# Shaping a minibinder against TsaE

A leucine sits in the glycine-rich loop of TsaE, offering a hydrophobic side chain beside a run of backbone groups available for hydrogen bonding. This protein, the tRNA threonylcarbamoyladenosine biosynthesis protein TsaE from Actinomycetota, was the target for an 85-residue helical minibinder. All structures and binding effects described here were predicted by computation, and none was measured.

Target sequence: MHLEILSESPGMTIELGKNFSKILTGGDIIIFSGELGGGKTTFISGLAGGLGVRENLSSPSFTILNQYQAGKLKLVHIDFYRLDGIDEFDNIGLDDHIYDSSSVICIEWGEKIQEYIKKDYLNICFNYIIEDGDSINKRIITFNSSNSYWDKKLAKLKKVLARVDIKYI

Starting binder: HETNAAFMKRMIEILQAIGREGGPEVHRMVDELLEYLSFLYADGEPLPDETVEQRIRELKEQRPELAEKYERFFAELEAARAAAQ

Predicted structure:
Amino acid sequence: MHLEILSESPGMTIELGKNFSKILTGGDIIIFSGELGGGKTTFISGLAGGLGVRENLSSPSFTILNQYQAGKLKLVHIDFYRLDGIDEFDNIGLDDHIYDSSSVICIEWGEKIQEYIKKDYLNICFNYIIEDGDSINKRIITFNSSNSYWDKKLAKLKKVLARVDIKYI
Amino acid sequence: HETNAAFMKRMIEILQAIGREGGPEVHRMVDELLEYLSFLYADGEPLPDETVEQRIRELKEQRPELAEKYERFFAELEAARAAAQ
């Protein structure tokens, strides 16, 4: 299943993340990809807020992995850009988080380790839209599912987005 | 000089090039900087100036050779940010 949203501002990207969190449950894995500055961390900040995380979410600047308490859930935020594959996968104990049914896992630049993830996951890709006369705040945010679990969750997301008048393609 | 839109487009392209050349930590710093800059030109709360300044200082401290290579660009970025206030 494929879902594409034009975000016209960082504020809209935050609201998308917040609304996306409404369909999340423990054990969910999301891989974030796309262009530099595409809005991955901005979206994850909205998602964290929607889950009830109270801390200001920041990208892991020196650590590879940050954890946040979100009520009964745990938000795990990982940046794989710095990692060179499976050896570093084991070093951060990612399997412990993947099999923790109380965790929601957000992986920036996770395309390097997609083949090692044995659970269903969702891909969200972020790209710029910059045209003559346009501002730098527009993004295309693309949700891609290759499994029935996330197909069903994306169908629920469409209902959530319709209630808040967020259009999709 | 150049239009705001043309300058912003060049700014994004240069920052993306710096991120690709700088390795993992510079890539991440540039990713964050680009996201913060989008708030300066959006319908929302503007970014605090110190966040942009902090990211530029961190780049200069961690990768002085990249900061030197792009020194004129960072001077232009700081000037454009100040003018936007």

The leucine was target L36. Binder helix 2 ran past it, from target Y81 and R82 at one end to P10 and I14 at the other, while helix 1 lay against target Y128 and I136. Each round altered the parent sequence, meaning the best design so far.

## The periphery and helix 1

In round 1, the L66→E/A80→R variant was predicted to engage the target more strongly than the starting binder. Neither position, in a loop and helix 4 respectively, held a steady contact before or after, although binder A5 gained packing on target D134. The contacts did little to explain the gain, and both changes were carried forward.

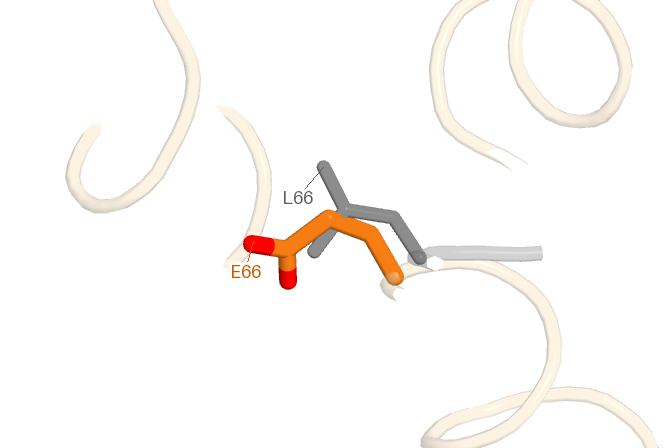
L66→E, with no target residue near enough to draw; close-ups show old side chains in gray, new ones in orange and target residues in blue. These views use one predicted model apiece and draw its polar contacts as dashes; some don't hold up in repeat predictions, and the text doesn't count them.

Round 2 evaluated A5→K, which hurt predicted binding. The helix 1 alanine had rested on target D134, but the lysine variant could not be placed reliably. Lysine might seem a natural partner for aspartate, yet there may have been too little room for it. Alanine stayed.

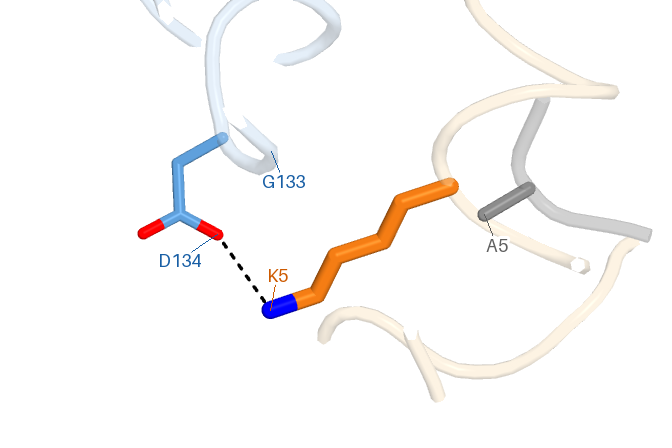
A5→K beside target G133 and D134.

## Helix 2 and the glycine-rich loop

For E32→A/L34→Y/D43→E in round 3, the computed verdict was strongly unfavorable, and no dependable binding mode emerged. In the parent sequence, E32 had hydrogen-bonded to target S61, L34 had packed against target L36 and G37, and D43 had made no lasting contact. Losing the hydrogen bond or crowding the loop with a tyrosine could each have been responsible. The set was dropped.

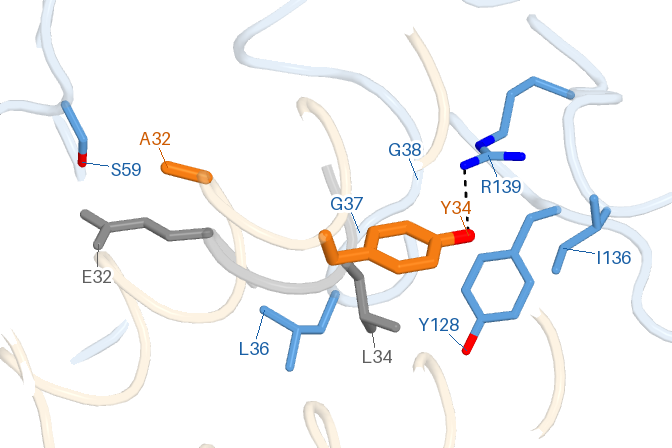
L34→Y and E32→A, with target residues including L36, G37 and S59.

The E53→R variant of round 4 was predicted to bind less strongly than the parent sequence and was set aside. This helix 3 position had no steady target contact with either charge, but the binder shifted. Binder R63 gained hydrogen bonds to target S45 and E55, while A5 left target D134. Binder E35 traded its bonds to the backbone of target T41 and T42 for one to G39, possibly a poorer grip on the loop.

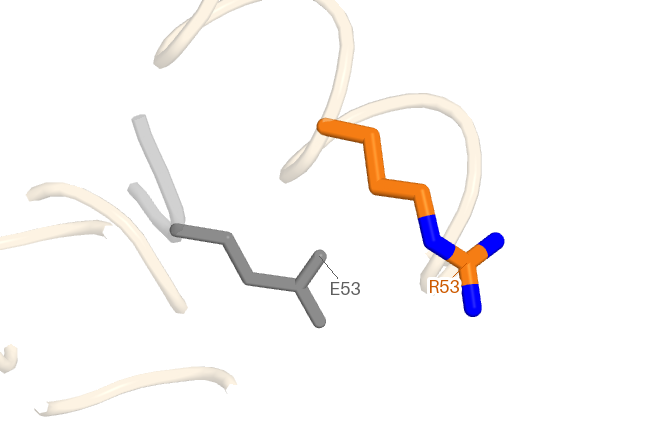
E53→R, with no target residue close enough to draw.

Round 5 tested H27→F/E35→T, which badly hurt modelled binding and left the binder's position uncertain. H27 had nestled against target L36, Y81 and W109. Binder E35 had accepted hydrogen bonds from the backbone of target K40, T41 and T42, and from the T42 side chain. Such loops commonly cradle phosphate, so a carboxylate suits them, whereas threonine is short and neutral. Phenylalanine's share of the loss could not be separated, and neither change was kept.

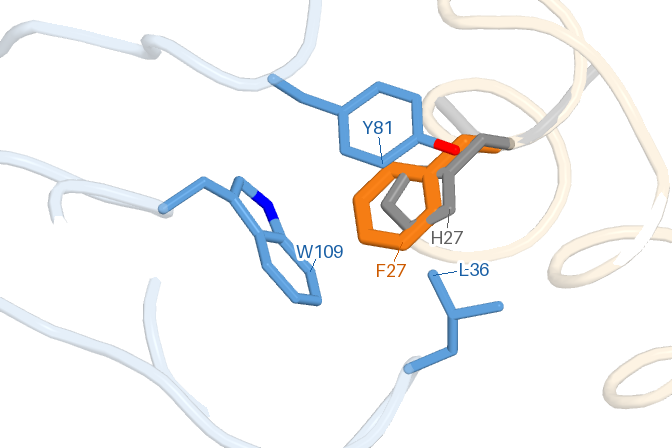
H27→F near target L36, Y81 and W109, with the variant laid onto the earlier pose.

## The surface around target L36

Turning to R20→E/L40→A/R72→K in round 6, the predicted verdict was favorable. Binder R20 in helix 1 had only grazed target L36, and the glutamate brushed both L36 and Y81. Positions 40 and 72 made no steady contact in either form. A negative charge may have been more welcome near target R82, though no variant isolated that effect. All three changes entered the parent sequence.

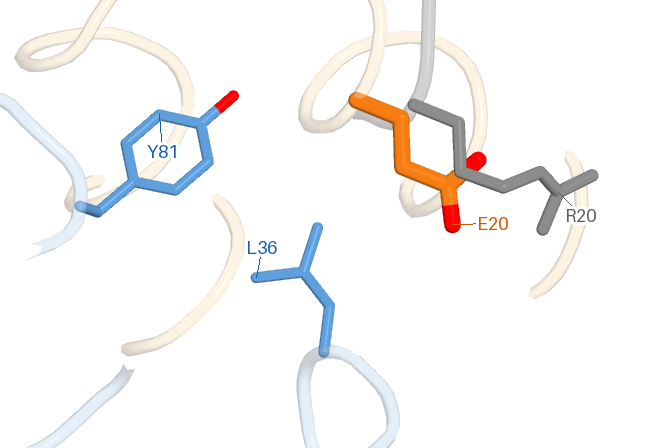
R20→E beside target L36 and Y81.

In round 7, the A6→E/V30→A variant was expected to engage the target more strongly than the parent sequence, and it was carried forward. Position 6 remained free of steady contacts, and position 30 just skimmed target L36 with either side chain. Elsewhere, binder Q16, M29 and E35 gained packing on target L36, F62 and G39 respectively, while K9 and I12 lost theirs on target I130 and I136. The benefit may have come from this resettling.

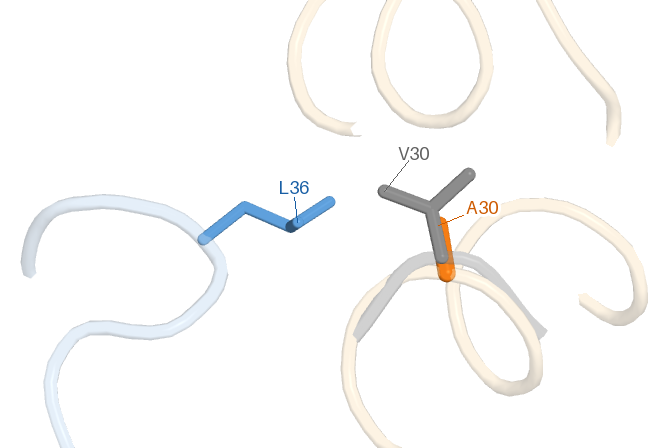
V30→A next to target L36.

Round 8 examined L15→F/L34→K, which sharply reduced predicted binding and gave no trustworthy complex. Binder L15 had made only glancing contact with target L36, while L34 had lain against L36 and G37. A charged group on that nonpolar patch was a plausible cause, as was the added bulk at position 15. The pair was discarded.

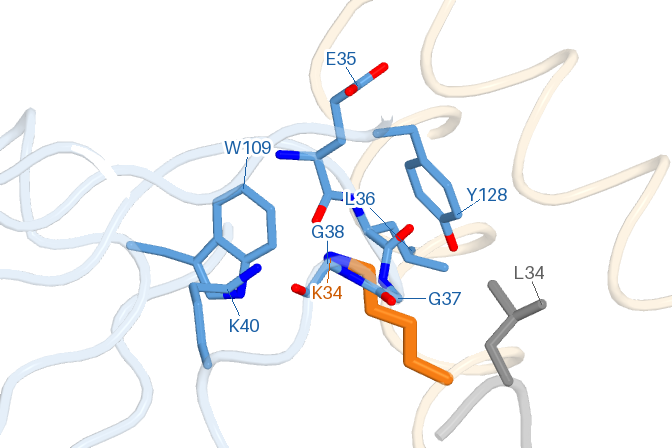
L34→K near target L36, G37 and Y128, with the variant laid onto the earlier pose.

When A5→K returned in round 9, the computed verdict was strongly unfavorable. The alanine now only brushed target I136, yet lysine again left the binder without a convincing placement. A light contact may still mark a tight space, and alanine was retained.

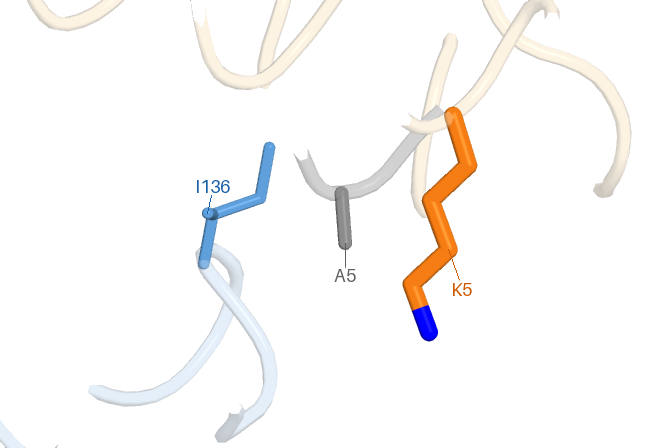
A5→K beside target I136.

The G23→A/L34→D variant of round 10 was predicted to bind far less strongly than the parent sequence, with no reliable pose, and was rejected. Binder G23 had no steady contact, though replacing a loop glycine can strain a turn. Aspartate took away the hydrophobic side chain that had met target L36 and G37. Aromatic, positive and negative replacements for L34 had now all accompanied large losses, suggesting a preference for leucine, although none was tested alone.

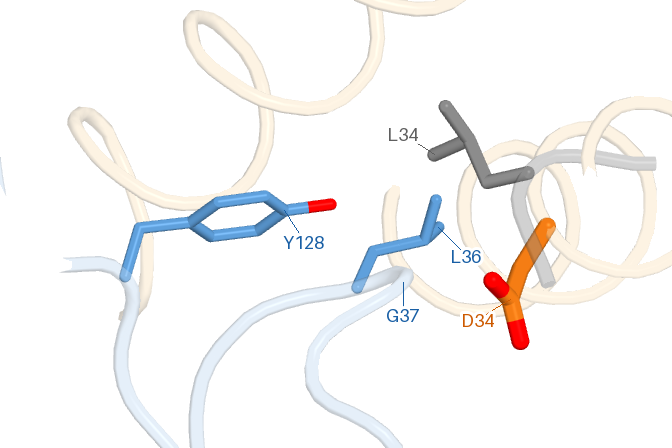
L34→D near target L36, G37 and Y128, with the variant laid onto the earlier pose.

## Polar anchors and the P10 patch

Round 11 assessed Q16→L/F39→Q/E66→F, which greatly hurt predicted binding and was not kept. Leucine at 16 packed on target L36 and Y128 but could not reproduce glutamine's hydrogen bond to the L36 backbone. F39 had covered target P10, I14 and T42, whereas glutamine reached only P10. Binder E66 had by then settled against target F62, a contact that phenylalanine lost. Binder R28 also gave up its salt bridge to target D79 and came near the like-charged R82. Any of these could have contributed.

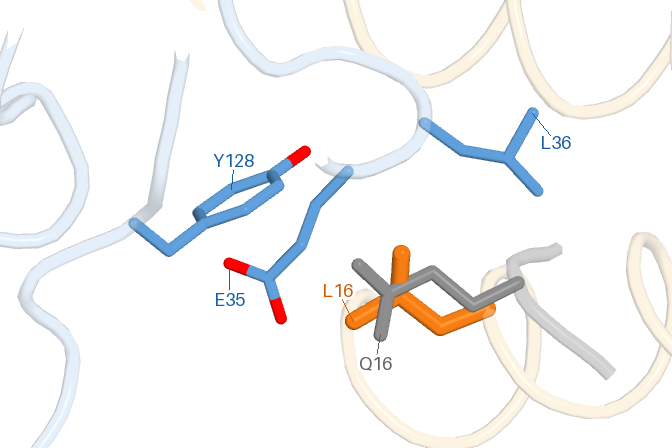
Q16→L among target E35, L36 and Y128.

For R28→N/E35→F in round 12, the modelled verdict was strongly unfavorable, and the binder found no well-defined position. R28 had packed on target S61 and paired with D79, a salt bridge that neutral asparagine cannot form. Phenylalanine at 35 could offer no side-chain hydrogen bonds to target T41 and T42. Both changes were dropped. As in round 5, losing the carboxylate was a likely but unisolated cause.

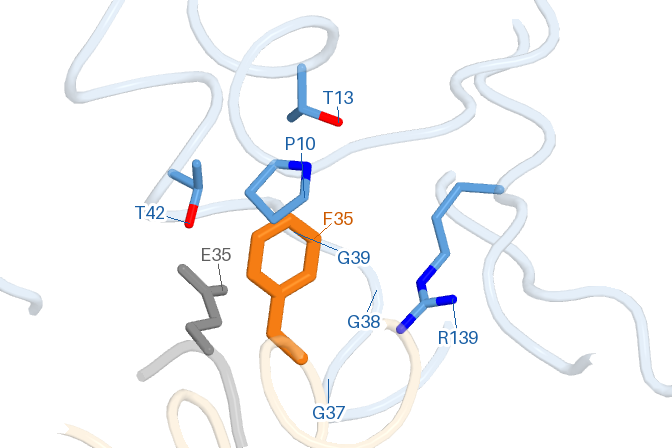
E35→F beside target G37, G38, G39 and T42.

In round 13, the A42→V variant was predicted to engage the target much less strongly than the parent sequence. Alanine had packed on target P10, and the larger valine lost that contact. Binder K9, I12 and Y41 gained contacts with target I130, I136 and N137, but Q16 packing on L36, M29 packing on F62 and the R28 salt bridge disappeared. Valine's branch may have nudged helix 2 out of place. Alanine remained.

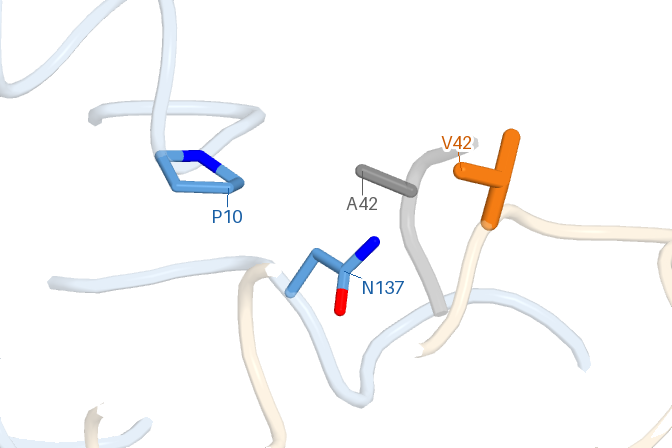
A42→V near target P10 and N137.

## Helix 4 and the target F62 flank

Round 14 evaluated K69→W, which neither clearly helped nor hurt predicted binding, so lysine stayed. Both side chains packed on target F62. Binder M29 and Y70 lost their contacts with that ring, and R28 lost its bridge to target D79. Either tryptophan compensated, or those contacts were not decisive by themselves.

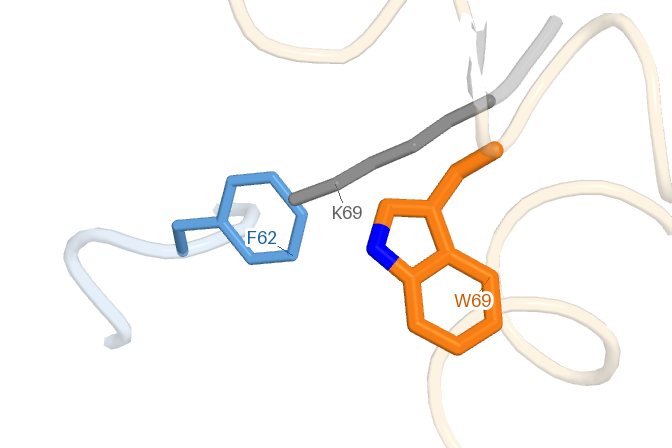
K69→W against target F62.

With R63→Y in round 15, the computed verdict was strongly unfavorable, and arginine was kept. This loop residue had lightly touched target S58, S59 and F62, while tyrosine held no steady contact. Binder M29, E35 and Y41 also lost packing on target F62, G39 and N137 respectively. Losses so widely spread suggested that the whole binder sat less well, though the reason was unclear.

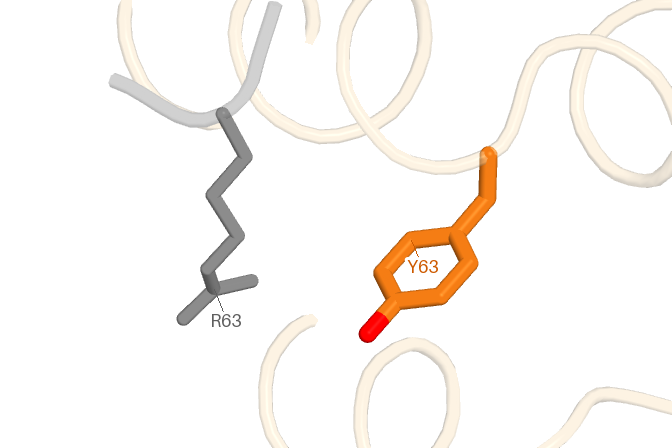
R63→Y, with no target residue close enough to draw.

The F74→L variant of round 16 was predicted to bind more strongly than the parent sequence and replaced it. Neither side chain at this helix 4 position touched the target steadily, but binder I12 regained its packing on target I136. The smaller residue may have adjusted how the binder's helices fitted together.

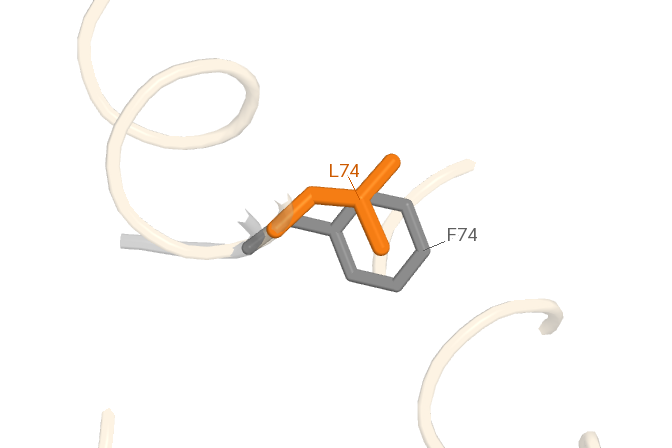
F74→L, with no target residue close enough to draw.

## What the site asks of a binder

The round 16 design was the best overall, with a confidently modelled interface and far better predicted binding than the start. It carried A6→E/R20→E/V30→A/L40→A/L66→E/R72→K/F74→L/A80→R.

Final binder: HETNAEFMKRMIEILQAIGEEGGPEVHRMADELLEYLSFAYADGEPLPDETVEQRIRELKEQRPEEAEKYEKFLAELEARRAAAQ

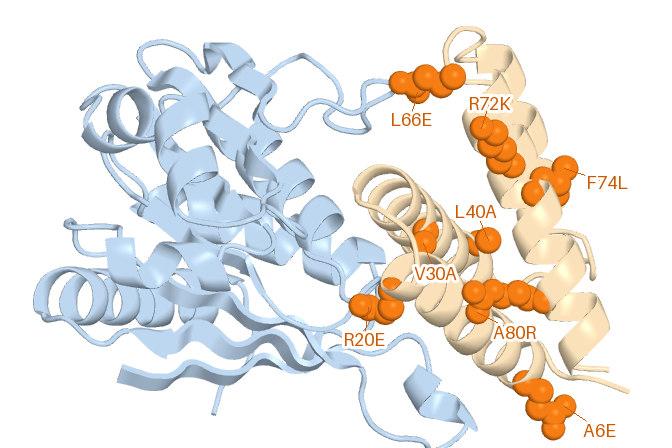
The final complex, with the target pale blue, the binder pale orange and side chains that differ from the start as orange spheres.

The predictions favored keeping the original core of the interface. That meant a carboxylate at binder 35 for target T41 and T42, leucine at 34 for L36 and G37, and histidine at 27 for L36, Y81 and W109. It also meant glutamine at 16 for the target L36 backbone, arginine at 28 for D79 and E108, and phenylalanine at 39 for P10 and I14. These preferences were all inferred from combined changes. Single changes gave more direct support for small alanines at 5 and 42 and for arginine at 63.

In the final model, binder M8, I12 and Y41 covered target I136, E20 hydrogen-bonded to target Y81, and E25, M29, E66, K69 and Y70 surrounded target F62. The predictions argued against added bulk at 5 or 42, a charge or ring at 34, loss of the acid at 35, and arginine at 53. The gains they favored came from positions with little or no direct contact at the time, including leucine in place of phenylalanine at 74.